# Mutating a helical minibinder against a bacterial toxin

The starting design was a 92-residue minibinder that rested its first and fourth helices against a helical surface of the target, a bacterial toxin.

Target sequence: MPAVKRTAQAEEDLIEIWIYIAQDNPGAADRVLDDIEEKCDALANNPLMGRLRAEIAPELRYFAVGKYLILYRTVQDGIEVVRVIHGARDWHHLF

Starting binder: RTVEEKVKLMTETMIDMIKKLGERHPEARGVLERARRLLGEAGEDLERIRAVMLETIAELERLLSDPEAQKHIRRMEYLAKFIEQVIEARRQ

Modelled complex:
Amino acid sequence: MPAVKRTAQAEEDLIEIWIYIAQDNPGAADRVLDDIEEKCDALANNPLMGRLRAEIAPELRYFAVGKYLILYRTVQDGIEVVRVIHGARDWHHLF
Amino acid sequence: RTVEEKVKLMTETMIDMIKKLGERHPEARGVLERARRLLGEAGEDLERIRAVMLETIAELERLLSDPEAQKHIRRMEYLAKFIEQVIEARRQ
């Protein structure tokens, strides 16, 4: 079965996103994380779905979910989520 | 928000999650009500908050195996990880 792996930083990103939204609306925070997780599962089943940005990092791809970008790379049996960041953020310097 | 306000929000969020999970899982209701009470009693005591969260997560992992419950347990793990990060930052 395709796997969704997460780097330590991606896990921290998800925690911070959830906490940020939950401060105002815990239900909305749950829905945002549900949406991100559902898209991560979809990406694991079709890893080439996201837009390739190899000029930033080898095999790096991204896919938008609401206001957030899932930054990931393909692996043998699925994907590895490298970061999950707000789409307005200048993320190119993170690599 | 200050770190103290974020900690309070995180414990309140855990309590809300406990209520929702207990509505769907009567077999865990006793564990969840104990966790709710102990979190309310812990106040701002980070070590007590962390201990309650970790113990509750461990017990829920043993009692509940369905995918929806596991998703909620993962979010509880996120809250515990935040508390651990605050504790670690204060040790430095």

None of these binders was made or tested; all structures and effects on binding were computed.

From binder helix 1, L9, M10 and M17 lay against target Q23, I19 and W18, respectively, while binder R1, in the preceding loop, hydrogen-bonded to the backbone of target Q23. From helix 4, Y78 touched target I15 and L33, R75 and L79 touched target W18, and F82 touched target I19. The same helix formed salt bridges from K71 to target D34, from R75 to target D34 and E37, and from K81 to target E11.

Each step mutated the best design so far, called the reference, and was compared with it.

## Step 1: K6N and F82V

Together, K6N and F82V made predicted binding worse. Binder K6 had only grazed target Q23, while F82 had rested on target I19. The variant could not be placed reliably on the target, so its contacts were unknown. Valine may have been too short to replace the ring, but the asparagine could also have contributed. The starting design remained the reference.

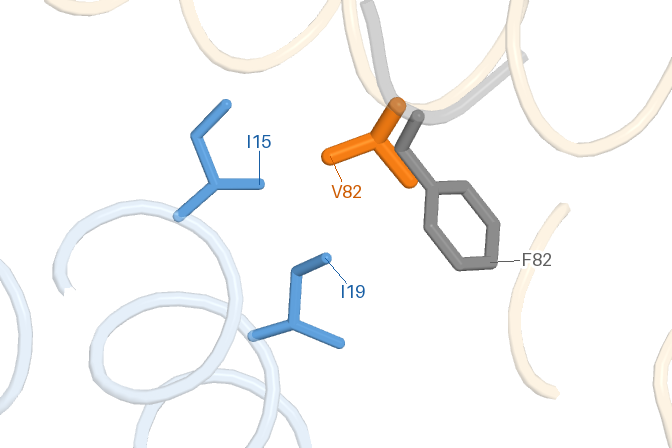
Binder F82V beside target I15 and I19, with the old side chain in gray, the new one in orange and target residues in blue. Dashes in these pictures mark polar contacts in a single prediction; only those that persist from model to model count as bonds in the text.

## Step 2: K20F and F82V

With K20F and F82V, the binder ended up binding worse in the prediction. K20, on binder helix 1, had made no lasting contact with the target, and the variant had no dependable pose. The recurrence of F82V cast suspicion on losing the ring next to target I19, although that mutation was not tried alone. Neither change was kept.

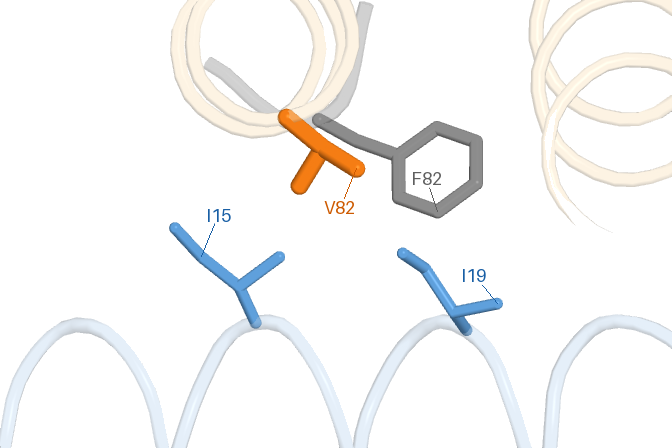
Binder F82V with target I15 and I19.

## Step 3: Y78V and K81Y

By the model's reckoning, the Y78V and K81Y variant was a weaker binder than the reference. It gave up both the ring that had covered target I15 and L33 and the charge that had paired with target E11. No trustworthy placement emerged to show which change mattered, and the reference stood.

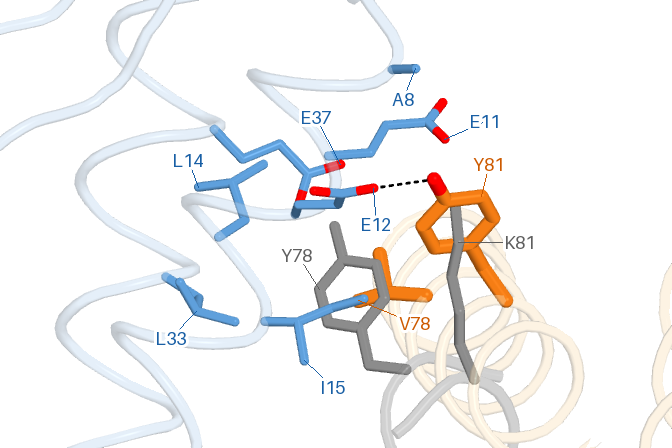
Binder Y78V and K81Y among target residues including E11, I15, L33 and E37.

## Step 4: R75M

Following R75M, the target was expected to be bound less well than by the reference. Binder R75 had leaned on target W18 while pairing with target D34 and E37. Methionine offered a long, nonpolar chain without the charge, and the pose became uncertain. This suggested that the salt bridges mattered, and arginine stayed.

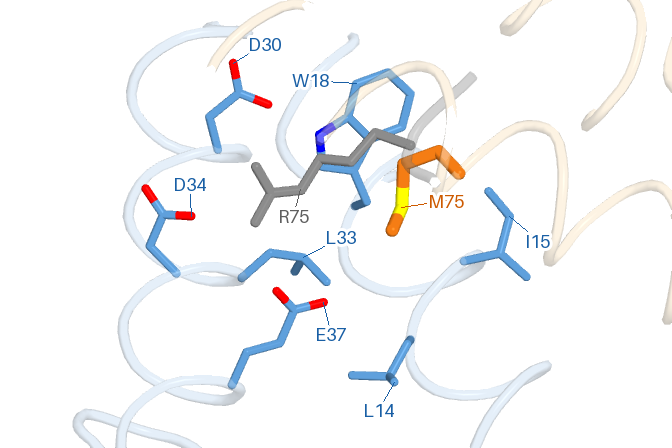
Binder R75M with nearby target residues including W18, D30, D34 and E37.

## Step 5: K81I

Against the reference, K81I was predicted to give a far better binder. The lysine's salt bridge to target E11 gave way to isoleucine packing against target I15 and I19. An exposed salt bridge often yields little because water already stabilizes both charges, so covering this hydrophobic patch was plausibly the better trade.

Elsewhere, binder R75 left target W18. It now lay along target D30 and L33, with salt bridges to target D30, D34 and E37. The K81I variant became the reference.

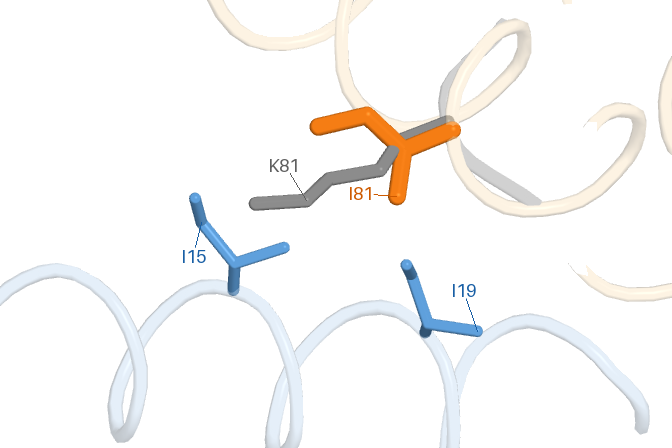
Binder K81I beside target I15 and I19, with the old binder superimposed on the new pose.

## Step 6: R75A and L79M

The pair R75A and L79M made modelled binding far worse. Alanine could not replace the arginine's pairing with the target's acidic cluster, and methionine replaced a leucine that had touched target W18. The variant found no convincing pose. Given step 4, the lost arginine was the likelier cause, though L79M was not assessed separately. Both were dropped.

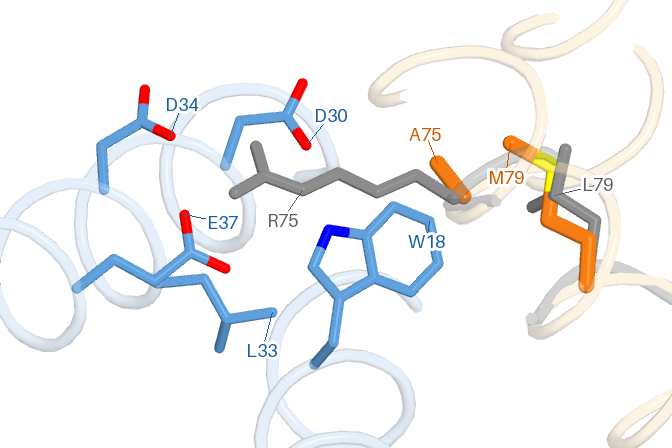
Binder R75A and L79M, overlaid on the earlier design's pose, with target W18, D30, L33, D34 and E37.

## Step 7: R75Y

As for R75Y, the binder ended up with much weaker predicted binding. Tyrosine can pack and hydrogen-bond, but it brought no positive charge to target D30, D34 and E37, and the complex could not be modelled with confidence. Bulk apparently did not substitute for arginine, and the reference was unchanged.

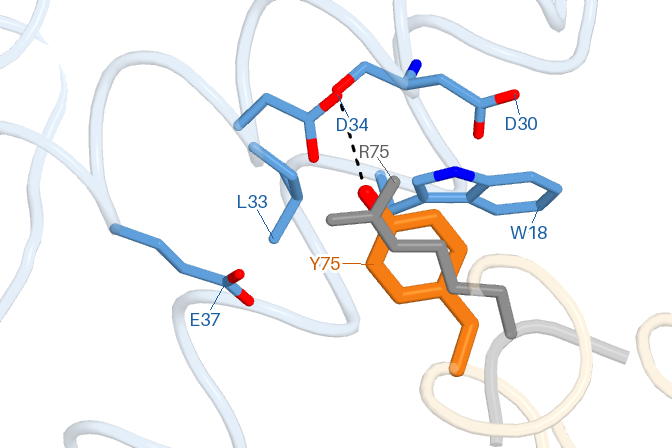
Binder R75Y with target W18, D30, L33, D34 and E37.

## Step 8: K71Y and F82N

The model rated the K71Y and F82N variant a far weaker binder than the reference. Binder K71 had paired with target D34, and F82 had covered target I19 and Q23. Removing the charge or putting a small polar amide beside an isoleucine could each have been costly. The variant's position was unresolved, and it was set aside.

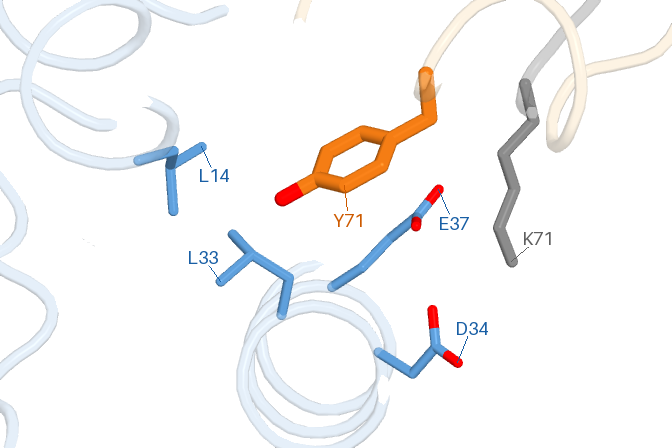
Binder K71Y near target L14, L33, D34 and E37.

## Step 9: P26G

After binder mutation P26G, the target was predicted to be bound about as well as by the reference. Neither proline nor glycine at this helix 2 position made steady contact with the target, which probably explained the tolerance. Binder M17 picked up packing on target W18 relative to the reference, without a clear benefit. P26G was not carried forward.

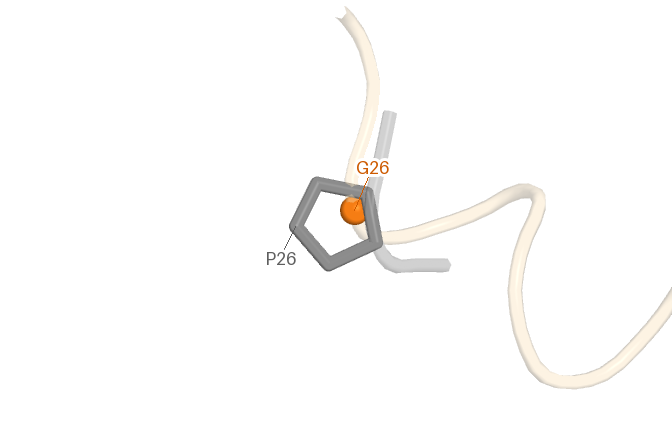
Binder P26G, with no target residue near enough to draw.

## Step 10: R1K and M10F

Compared with the reference, R1K with M10F was predicted to make a better binder. In the reference, binder R1 had hydrogen-bonded to the backbone of target D24, whereas K1 only brushed target Q23 and D24. Binder M10 had touched target A22, and F10 spread across target W18, A22 and Q23.

The ring's broader packing seemed the likelier source of the gain, but neither mutation was isolated. Both joined K81I in the new reference.

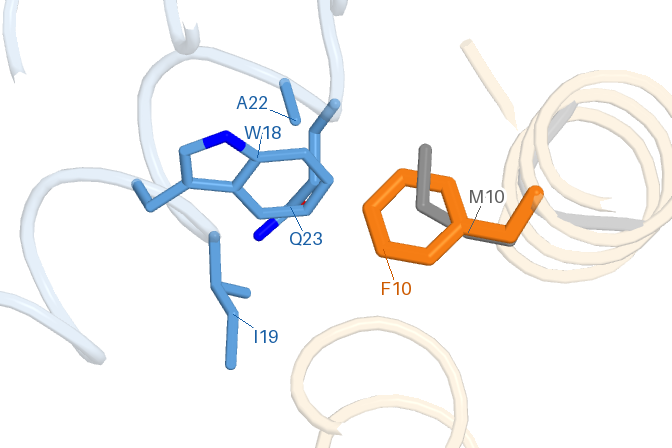
Binder M10F with target W18, I19, A22 and Q23.

## Step 11: K71R and R75H

All told, the K71R and R75H variant bound far more weakly in the model. Binder K71 had paired with target D34, while R75 had engaged the acidic cluster and hydrogen-bonded to the backbone of target D30. No reliable pose remained. K71R preserved its charge, so the shorter, mostly neutral histidine was the stronger suspect. Neither was kept.

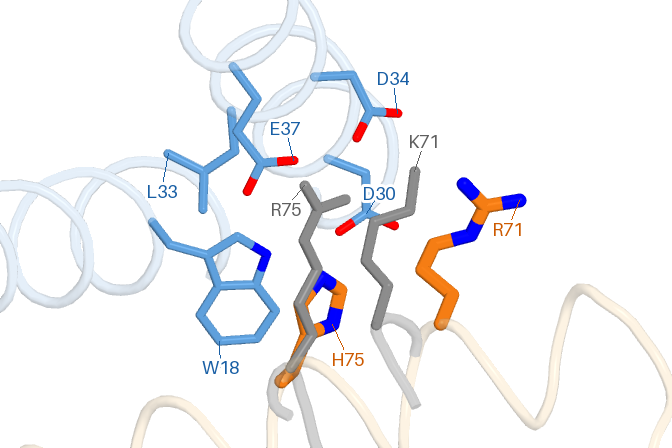
Binder R75H and K71R with target W18, D30, L33, D34 and E37.

## Step 12: K6T and F10Q

Introducing K6T and F10Q made computed binding much worse. By now binder K6 both hydrogen-bonded to target Q23 and packed against it, and F10 covered target W18, A22 and Q23. Threonine may have lacked the reach, and glutamine the broad nonpolar face, but the variant's placement was too uncertain to tell. The reference held.

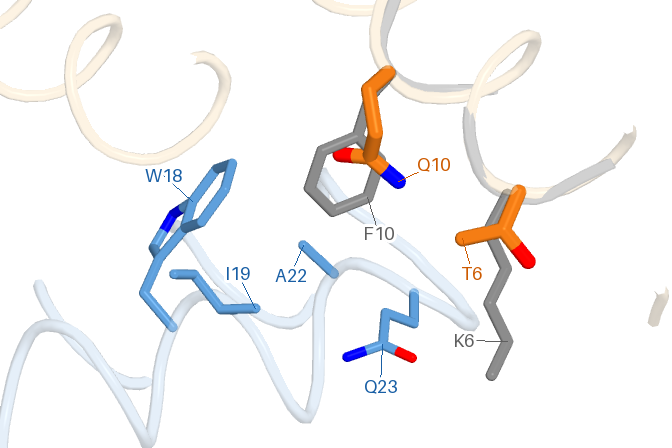
Binder F10Q and K6T, overlaid on the earlier design's pose, with target W18, I19, A22 and Q23.

## Step 13: K71M and R75K

With K71M and R75K, the binder ended up far worse in predicted binding. Methionine removed the charge facing target D34, and no credible pose was found. Lysine kept a charge at binder position 75 but lacked arginine's flat guanidinium group, which can engage several acceptors at once. Either change could have explained the loss, and both were discarded.

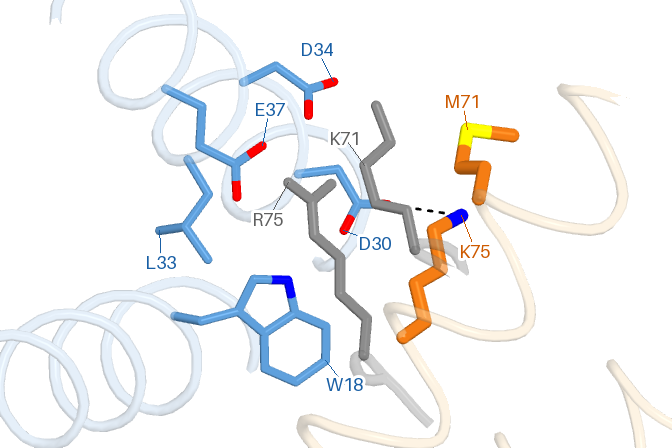
Binder R75K and K71M with target W18, D30, L33, D34 and E37.

## Step 14: Y78I and F82V

By the model's estimate, the Y78I and F82V variant was a much weaker binder than the reference. Binder Y78 had lain against target I15 and W18, and F82 against target I19 and Q23. Both replacements were hydrophobic, yet the variant lacked a well-defined pose, suggesting that size or shape mattered at one or both sites. The rings were retained.

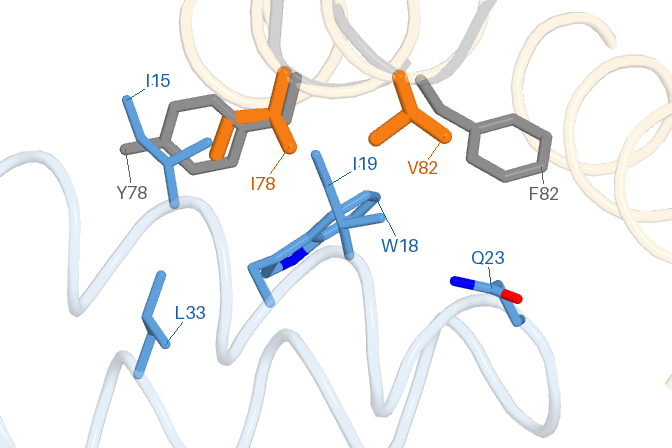
Binder Y78I and F82V, overlaid on the earlier design's pose, with target I15, W18, I19, Q23 and L33.

## Step 15: H72I and E77G

Following H72I and E77G, the target was expected to be bound better than by the reference. Both positions lay on binder helix 4, but neither touched the target consistently before or after mutation, so the contacts did not explain the gain. Both mutations were carried into the new reference.

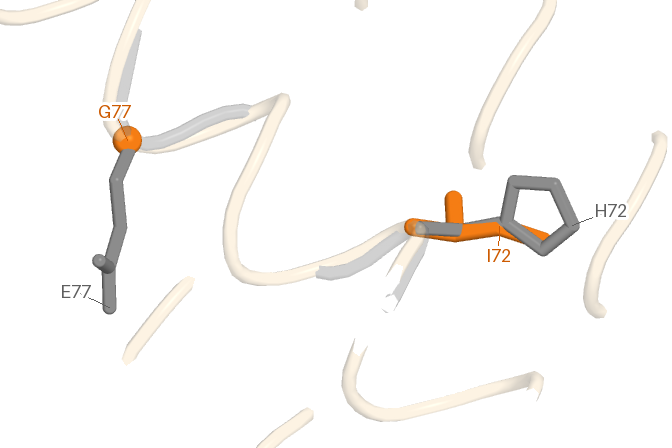
Binder H72I and E77G, with no target residue close enough to show.

## Step 16: Y78I

Against the reference, Y78I alone was predicted to leave a far poorer binder. The tyrosine had packed against target I15 and W18, and with isoleucine the binder could not be placed securely. As with valine in step 3, a short, branched side chain probably could not span the surface the ring had covered. Tyrosine stayed.

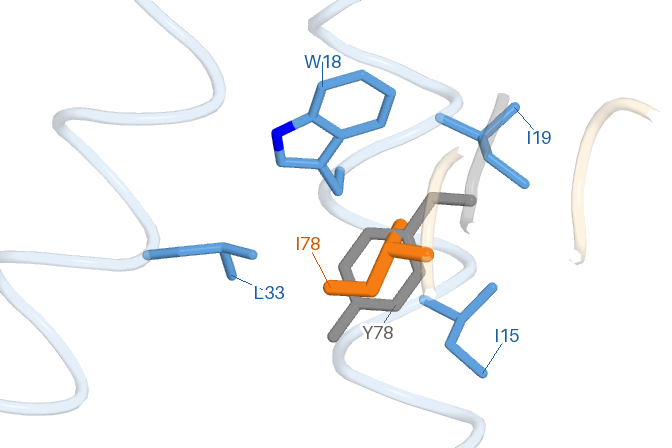
Binder Y78I with target I15, W18, I19 and L33.

## Step 17: T13W

All told, the T13W variant was computed to bind far more weakly. Binder T13 had touched target P26, and the tryptophan reached target W18, P26 and D30, hydrogen-bonding to the last. Binder F10 also gained contact with target P26, and binder R74 formed a salt bridge with target E37.

However, binder L9 lost target Q23, and binder F10 and M17 both lost target W18. The bulky indole seemed to have displaced helix 1 packing that was worth more than the new contacts. T13W was not kept.

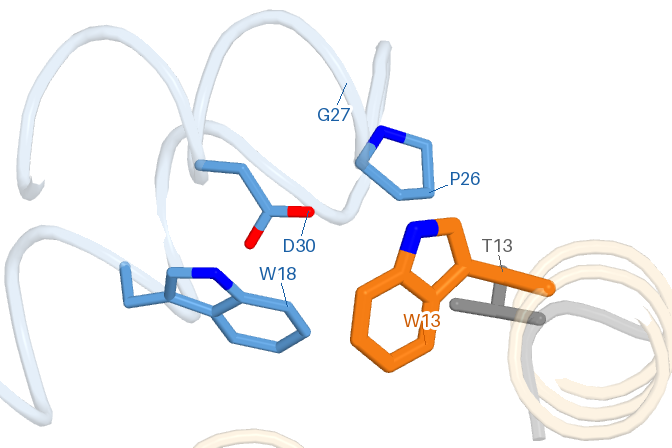
Binder T13W with target W18, P26, G27 and D30.

## The final design and what the target favored

The best design came from step 15 and carried R1K, M10F, H72I, E77G and K81I. It was predicted to bind far better than the start, with a confidently modelled interface.

Final binder: KTVEEKVKLFTETMIDMIKKLGERHPEARGVLERARRLLGEAGEDLERIRAVMLETIAELERLLSDPEAQKIIRRMGYLAIFIEQVIEARRQ

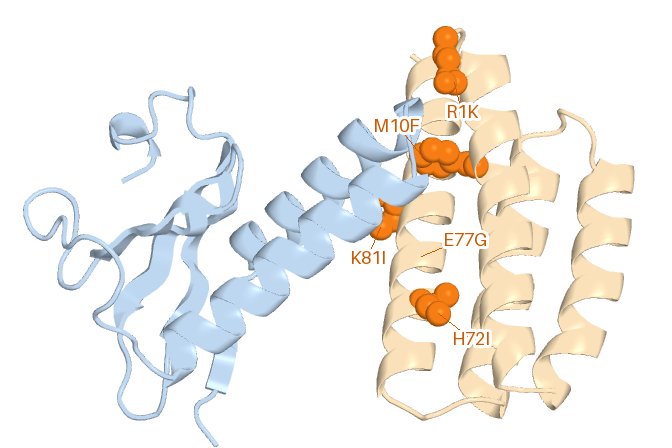
The whole final complex, with the target in pale blue, the binder in pale orange and side chains that differ from the start as orange spheres.

The predictions favored hydrophobic cover over target I15, W18 and I19, supplied on binder helix 4 by Y78, L79, I81 and F82. The clearest evidence supported isoleucine over lysine at 81 and an aromatic ring over a short, branched side chain at 78. Every variant lacking F82 also fared worse, though each carried a second mutation.

Facing target D30, D34 and E37, the predictions favored arginine at binder position 75, where no variant with a replacement held up. Binder K71 added a salt bridge to target D34, but its separate value was not established.

On binder helix 1, the favored arrangement put K6 and L9 against target Q23, F10 across target W18, A22 and Q23, M17 on target W18, and the small T13 beside target P26. The predictions argued against removing the charge at 75, shrinking the interface rings, or adding bulk at 13 at the expense of existing packing.